The target is ferrous iron transport protein A from Alphaproteobacteria.

Target sequence: MTMDVSLQDMKPGDSARVVGFAKGERDYRQRLLAMGLTPGAEFSVTRVAPMGDPVEITVRNFTLTLRKAEAAILRAKRT

Starting antibody Fv, with heavy (HC) and light (LC) chains each numbered sequentially: VH: EVQLLESGGGLVQPGGSLRLSCAASGFTFSSYYMAWVRQAPGKGLEWVSLLSPEGDYKYYADSVKGRFTISRDNSKNTLFLQMNRLRVEDTAVYFCVRYNEGLGKGADLWGRGTLVTVSS VL: DIQMTQSPSTLSASVGDRVTMTCRASQTIFDDLAWYQQKPGKAPKLLIYQASKLASGIPSRFSGSGSGTEFTLTISSLQPDDVATYYCQQIGLDFTFGLGTKVEIK

Modelled complex:
Amino acid sequence: MTMDVSLQDMKPGDSARVVGFAKGERDYRQRLLAMGLTPGAEFSVTRVAPMGDPVEITVRNFTLTLRKAEAAILRAKRT
Amino acid sequence: EVQLLESGGGLVQPGGSLRLSCAASGFTFSSYYMAWVRQAPGKGLEWVSLLSPEGDYKYYADSVKGRFTISRDNSKNTLFLQMNRLRVEDTAVYFCVRYNEGLGKGADLWGRGTLVTVSS
Amino acid sequence: DIQMTQSPSTLSASVGDRVTMTCRASQTIFDDLAWYQQKPGKAPKLLIYQASKLASGIPSRFSGSGSGTEFTLTISSLQPDDVATYYCQQIGLDFTFGLGTKVEIK
Repeated sequence: MTMDVSLQDMKPGDSARVVGFAKGERDYRQRLLAMGLTPGAEFSVTRVAPMGDPVEITVRNFTLTLRKAEAAILRAKRT
Repeated sequence: EVQLLESGGGLVQPGGSLRLSCAASGFTFSSYYMAWVRQAPGKGLEWVSLLSPEGDYKYYADSVKGRFTISRDNSKNTLFLQMNRLRVEDTAVYFCVRYNEGLGKGADLWGRGTLVTVSS
Repeated sequence: DIQMTQSPSTLSASVGDRVTMTCRASQTIFDDLAWYQQKPGKAPKLLIYQASKLASGIPSRFSGSGSGTEFTLTISSLQPDDVATYYCQQIGLDFTFGLGTKVEIK
């Protein structure tokens, strides 16, 4: 059984697949969905800011930058 | 008084080495991210390196990676930059800088700088 | 890496003028932007943090605005003491400075 992880706990070089979203901030989920982070989407973490916020990821051919609070609600399984 | 004071600059030949020091006073040094920022004569500011409060996470600009090493001694309130394999383009005033997370990660304290000249 | 583009490179204005300079990021940096003032021979001084917040001791004629990719520093009424070069810095994924805007009095 592969454990779900939050994007905020991932490190540069980690890859995962979106499984869902944590309960909480209503507009964060909509923004993540609009950026293409839908269930089943694969992404990889490319950078984490030296002071911890923001986080940069790659989804397909796109580079996205997320606030720490947005990253915290994204649940994923490592791939 | 809250201040940063750099030392160790000087004239050095290409390929040489220098070690810069920055003495901190008037604040809890071990609580802050510290950095080096440089400015070549007549040019703009260039970020060089960043170091975590405990000294365990080190970050470098691509232009200095592999040649420069940032470190700190929290018991002596001192920040260091070891510069190896110096090049003419490393010629600059080097500023010691404190970043303040309470000020949106702004650099709120700067030393007066120390001049490094790399010349044949 | 995230590129920071400042414009104009040089700005010449009269005392009392409202002056505006810009800083653009090649991708969103949210509000992780600081502005600095530097006079010749001196270290830079923090003016604005978090894109729009005035640092302690800075005159209220200075203001910052913007978020995402486009940011503005405004001096509401230019004073002789404001002759300096102004730098923006993004302080998120990178710690990159813009090339600066030099402000002069005509």

Every structure and binding outcome here comes from computation, not measurement.

## Round 1: LC 93 and 94

We begin with two swaps, LC Leu93 to His and LC Asp94 to Gln. The leucine rests against target Arg47, Ala49, Pro54 and Glu56, and the aspartate forms a salt bridge with that arginine.

The result is a large predicted loss, and the variant cannot be placed reliably on the target. Losing either the hydrophobic contact or the charge pair could be responsible. The starting design remains our baseline.

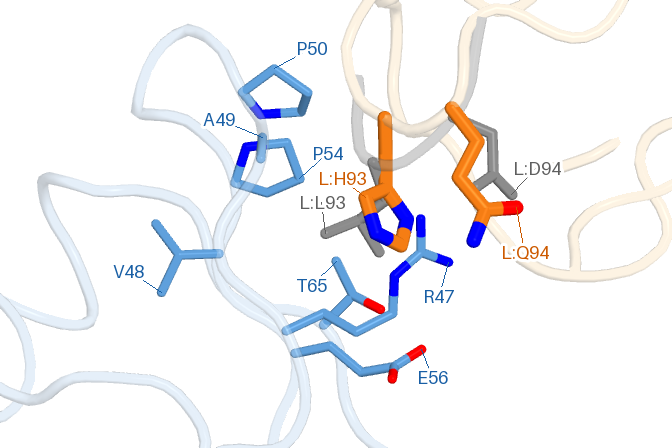
LC Leu93 to His and Asp94 to Gln are overlaid on the earlier pose near target Arg47 and Pro54, with old side chains gray, new ones orange and target residues blue. Throughout, dashed lines are the polar contacts of just the one model drawn; the description keeps to bonds found in a majority of the models.

## Round 2: HC 57 and 105

Next come HC Tyr57 to Arg and HC Lys105 to Gly. The tyrosine has no stable contact. The lysine touches target Met51 and hydrogen-bonds to the backbone of target Asp53, but sits near another positive charge, target Arg67.

This pair is predicted to bind better and becomes the baseline. HC Arg57 hydrogen-bonds to the backbone of target Pro50, while HC Gly105 only grazes target Met51 and HC Glu101 loses touch with it. The new bond, relief of repulsion, or both may explain the gain.

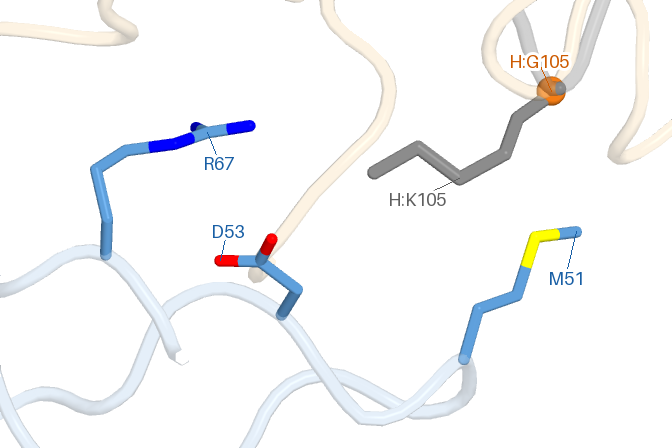
HC Lys105 to Gly is shown with target Met51, Asp53 and Arg67.

## Round 3: HC 105 and LC 93

Now take HC Gly105 to Phe and LC Leu93 to Tyr. The glycine brushes target Met51. In this baseline, the leucine adds a backbone hydrogen bond with target Arg47 to its packing.

Predicted affinity is far lower, and no dependable pose emerges. Either ring might crowd the interface, but we cannot tell which.

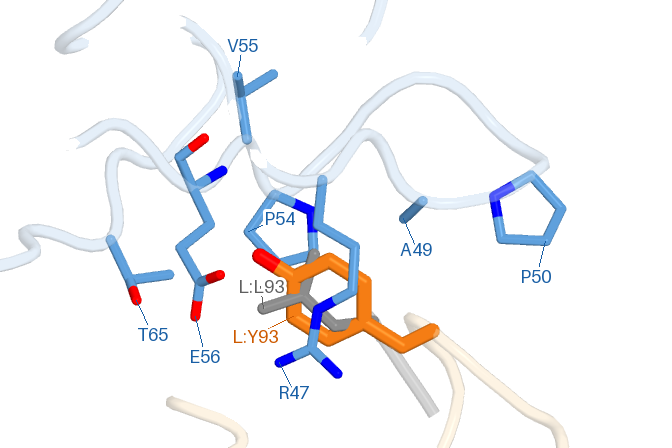
LC Leu93 to Tyr is shown with target Arg47, Pro54 and Glu56.

## Round 4: LC 32 and 92

Here we swap LC Asp32 to Asn and LC Gly92 to His. The aspartate pairs with target Arg67, and the glycine skims target Ala49, Pro50, Asp53 and Pro54.

Together they are predicted to be strongly deleterious. Histidine may be too bulky here, though with two changes and no trustworthy structure, that is a guess.

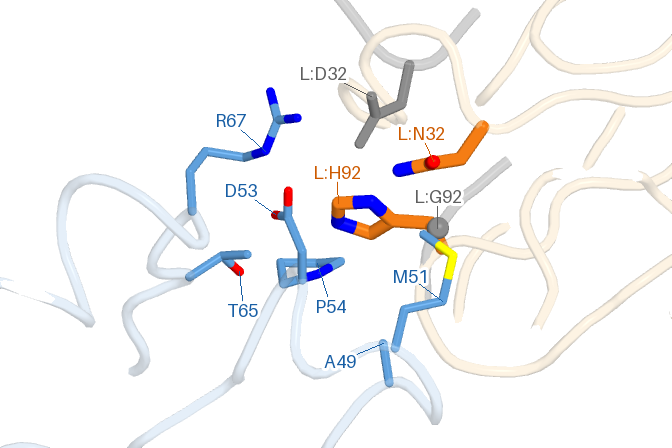
LC Gly92 to His and Asp32 to Asn appear beside target Asp53, Pro54 and Arg67.

## Round 5: LC 93

What about LC Leu93 to Glu alone? The leucine's target partners include both the positive Arg47 and the negative Glu56.

The swap is predicted to weaken binding greatly, leaving no convincing pose. A carboxylate is probably a poor replacement for a nonpolar surface against target Ala49 and Pro54, even with an arginine nearby.

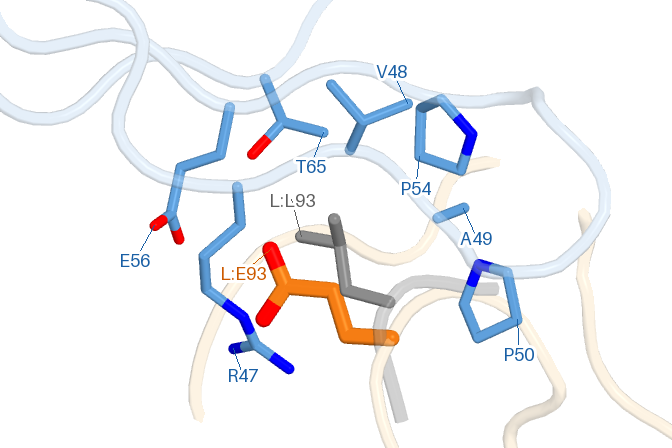
LC Leu93 to Glu is overlaid on the earlier pose near target Arg47, Ala49, Pro54 and Glu56.

## Round 6: HC 33 and LC 92

This round combines HC Tyr33 to His with LC Gly92 to Ala. The tyrosine lies against target Pro50 and Met51 and hydrogen-bonds to the proline's backbone. The glycine makes only glancing contacts.

We get a large predicted loss. HC His33 keeps only target Met51, and LC Ala92 meets target Pro54. Elsewhere, LC Leu93 loses its hydrogen bond to target Arg47, while LC Gln27 gains one to target Glu56. The lost hold on Pro50 is a plausible cause, but neither swap is isolated.

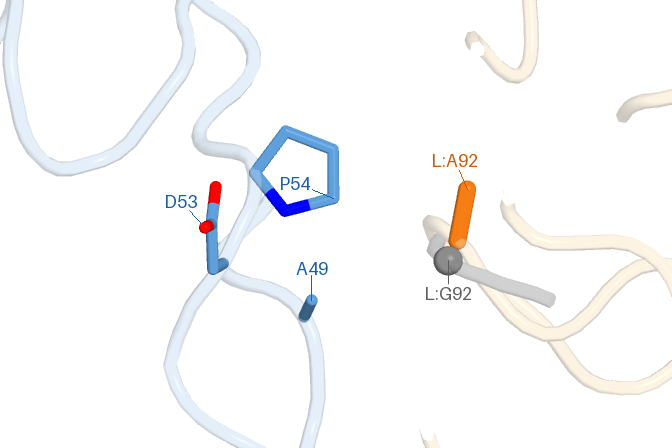
LC Gly92 to Ala is drawn with target Ala49, Asp53 and Pro54.

## Round 7: LC 93

We return to LC Leu93 to His, this time keeping LC Asp94. The leucine still covers target Arg47, Ala49, Pro54 and Glu56.

The variant is predicted to bind far worse, again without a reliable pose. So histidine alone is enough for a large loss, perhaps because it is too polar for this patch.

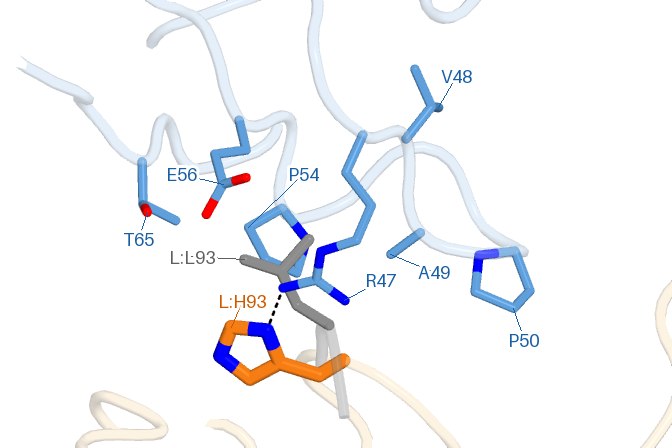
LC Leu93 to His appears among target Arg47, Ala49, Pro54 and Glu56.

## Round 8: LC 32

The next swap, LC Asp32 to Tyr, replaces a salt-bridge partner of target Arg67.

Predicted affinity is lower. The tyrosine hydrogen-bonds to target Asp53 and leans on it and neighboring Pro54. Those contacts apparently do not repay the lost bridge or the cost of fitting a rigid ring.

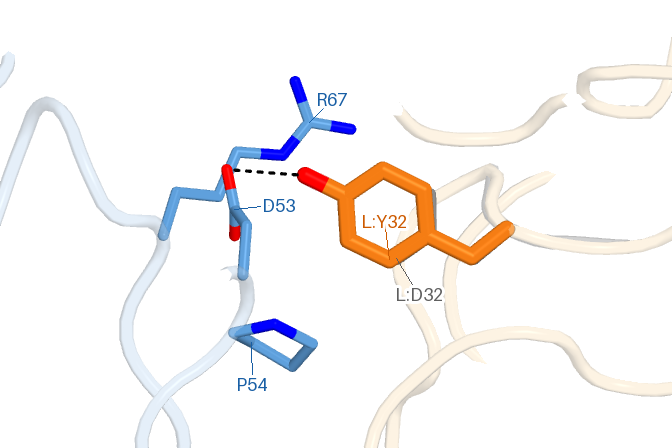
LC Asp32 to Tyr is shown with target Asp53, Pro54 and Arg67.

## Round 9: LC 32

Now try LC Asp32 to Leu, replacing that same partner of target Arg67.

This is a predicted gain, and we carry it forward. Leucine also settles against target Asp53 and Pro54, so the bridge is dispensable. A compact nonpolar side chain may fit more easily than tyrosine, while avoiding a negative charge near Asp53.

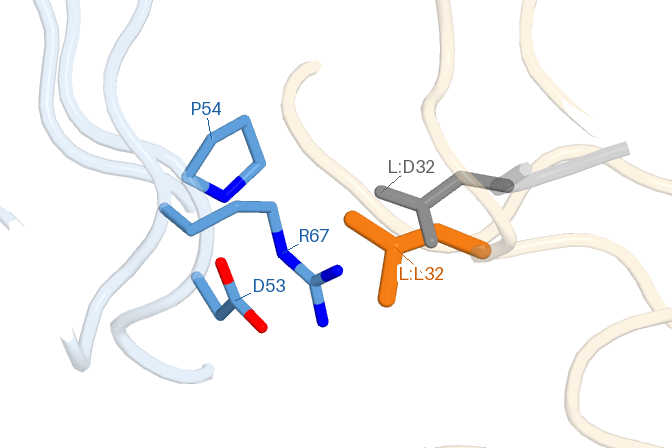
LC Asp32 to Leu is shown with target Asp53, Pro54 and Arg67.

## Round 10: LC 92 and 93

Two neighbors change together, LC Gly92 to Thr and LC Leu93 to Trp. The glycine skims the target loop from Ala49 to Pro54, and the leucine holds its patch beside target Arg47.

The pair is predicted to strengthen binding and becomes the baseline. LC Thr92 contacts target Pro54, and LC Trp93 extends the leucine's footprint to target Val48 and Val55. LC Leu32 trades target Pro54 for Arg67, and HC Glu101 regains target Met51. Meanwhile, HC Tyr33 loses its packing against target Pro50, and LC Asp94 its bridge to target Arg47. Broader nonpolar coverage probably outweighs those losses, though we can credit only the pair.

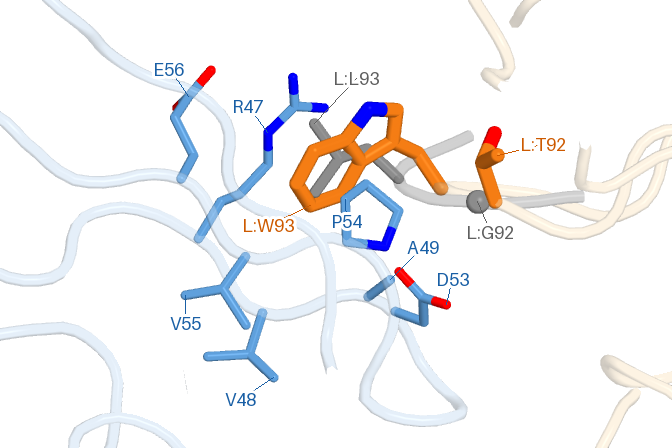
LC Leu93 to Trp and Gly92 to Thr appear with target Arg47, Val48, Pro54 and Val55.

## Round 11: HC 33 and LC 30

Consider HC Tyr33 to Trp with LC Phe30 to Ala. The tyrosine hydrogen-bonds to target Pro50 and touches Met51, while the phenylalanine spans target Pro54, Thr65 and Arg67.

The combination is predicted to be deleterious. HC Trp33 touches both of the tyrosine's partners but lacks the hydrogen bond, LC Ala30 reaches only target Arg67, and HC Glu101 leaves target Met51. The missing bond and the reduced packing could each contribute.

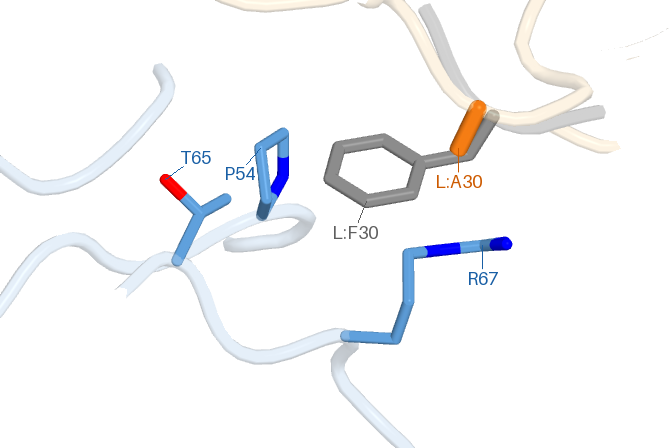
LC Phe30 to Ala is drawn with target Pro54, Thr65 and Arg67.

## Round 12: HC 59 and LC 30

We pair HC Tyr59 to Val with LC Phe30 to Asn. This tyrosine rests on target Pro50, and the phenylalanine on target Pro54, Thr65 and Arg67.

The design is predicted to bind worse. HC Val59 still reaches target Pro50, but LC Asn30 keeps only target Arg67. Target Met51 gains HC Leu50 as a partner and loses HC Glu101. Both replacements of LC Phe30 shed the same contacts, suggesting that the ring matters, although neither is tested alone.

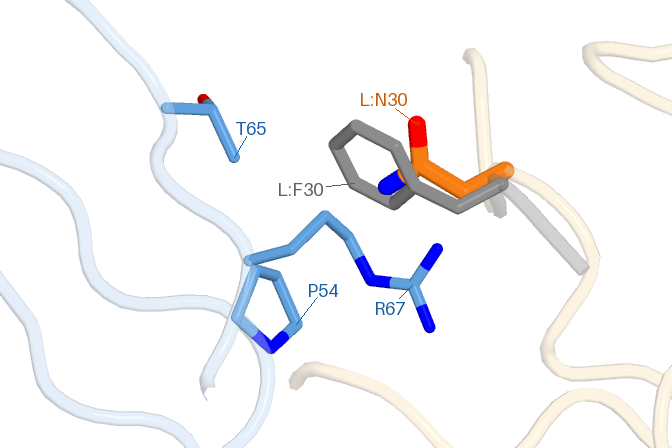
LC Phe30 to Asn is drawn with target Pro54, Thr65 and Arg67.

## Round 13: HC 50

HC Leu50 to Val shortens a side chain that touches target Pro50.

It is predicted to be roughly neutral, and the baseline keeps leucine. Valine makes no lasting contact, but HC Tyr33 now lies against the proline, which may compensate.

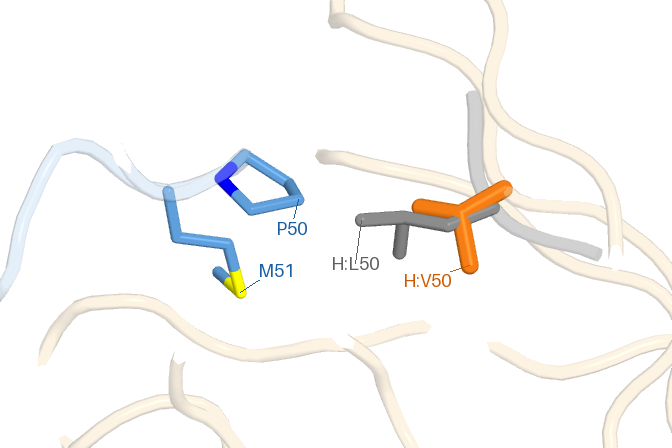
HC Leu50 to Val appears beside target Pro50 and Met51.

## Round 14: LC 92

LC Thr92 to Tyr puts an aromatic ring where threonine meets target Pro54.

Predicted affinity is much lower. The tyrosine keeps that contact, but LC Phe30 and LC Trp93 both lose the proline, and the tryptophan also loses target Val55. The ring seems to push its neighbors out of place.

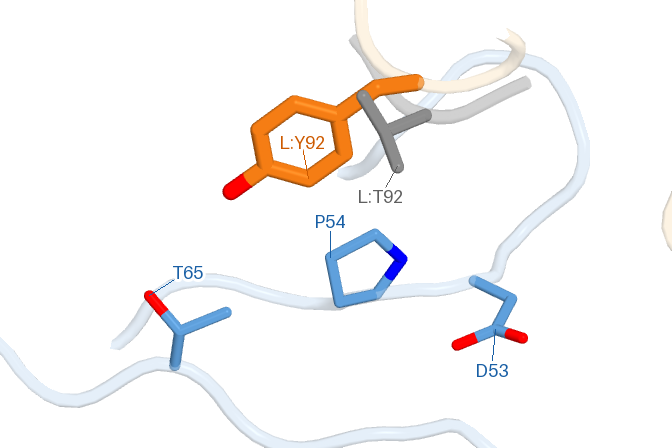
LC Thr92 to Tyr is shown with target Asp53, Pro54 and Thr65.

## Round 15: HC 102

HC Gly102 to Asn changes a loop residue with no consistent target contact.

Predicted binding is essentially unchanged, so glycine stays. Asparagine finds no stable partner either, which likely explains the result.

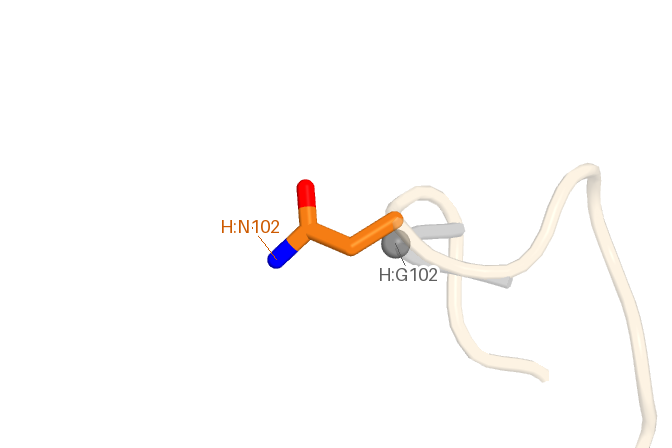
HC Gly102 to Asn is shown with no target residue close enough to draw.

## What this target wants

The best design comes from round 10, with HC Arg57 and Gly105 and LC Leu32, Thr92 and Trp93. It is predicted to bind far better than the start, with moderate confidence in the modelled interface.

Final sequence: VH: EVQLLESGGGLVQPGGSLRLSCAASGFTFSSYYMAWVRQAPGKGLEWVSLLSPEGDRKYYADSVKGRFTISRDNSKNTLFLQMNRLRVEDTAVYFCVRYNEGLGGGADLWGRGTLVTVSS VL: DIQMTQSPSTLSASVGDRVTMTCRASQTIFDLLAWYQQKPGKAPKLLIYQASKLASGIPSRFSGSGSGTEFTLTISSLQPDDVATYYCQQITWDFTFGLGTKVEIK

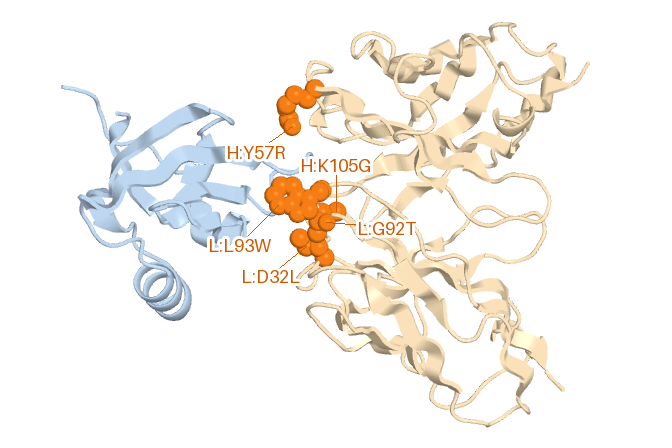
The final complex has the target in pale blue, the binder in pale orange and the side chains that differ from the start as orange spheres.

The predictions favor nonpolar packing around target Pro50, Met51 and Pro54. At Pro50 and Met51, the favored design has hydrogen-bond donors for the proline's backbone, HC Tyr33 and Arg57, supported by the rings of HC Tyr59, HC Tyr99 and LC Phe95.

Around target Pro54, they favor an aromatic ring at LC 30, and a modest threonine at LC 92 paired with a broad tryptophan at LC 93. Near target Arg67, leucine is preferred at LC 32, while LC Asp31 supplies the salt bridge.

They argue against histidine or glutamate at LC 93 and tyrosine at LC 32 or 92. More tentatively, because the evidence comes from paired swaps, they discourage shrinking LC Phe30, giving up the HC Tyr33 hydrogen bond, or placing a positive charge beside target Arg67.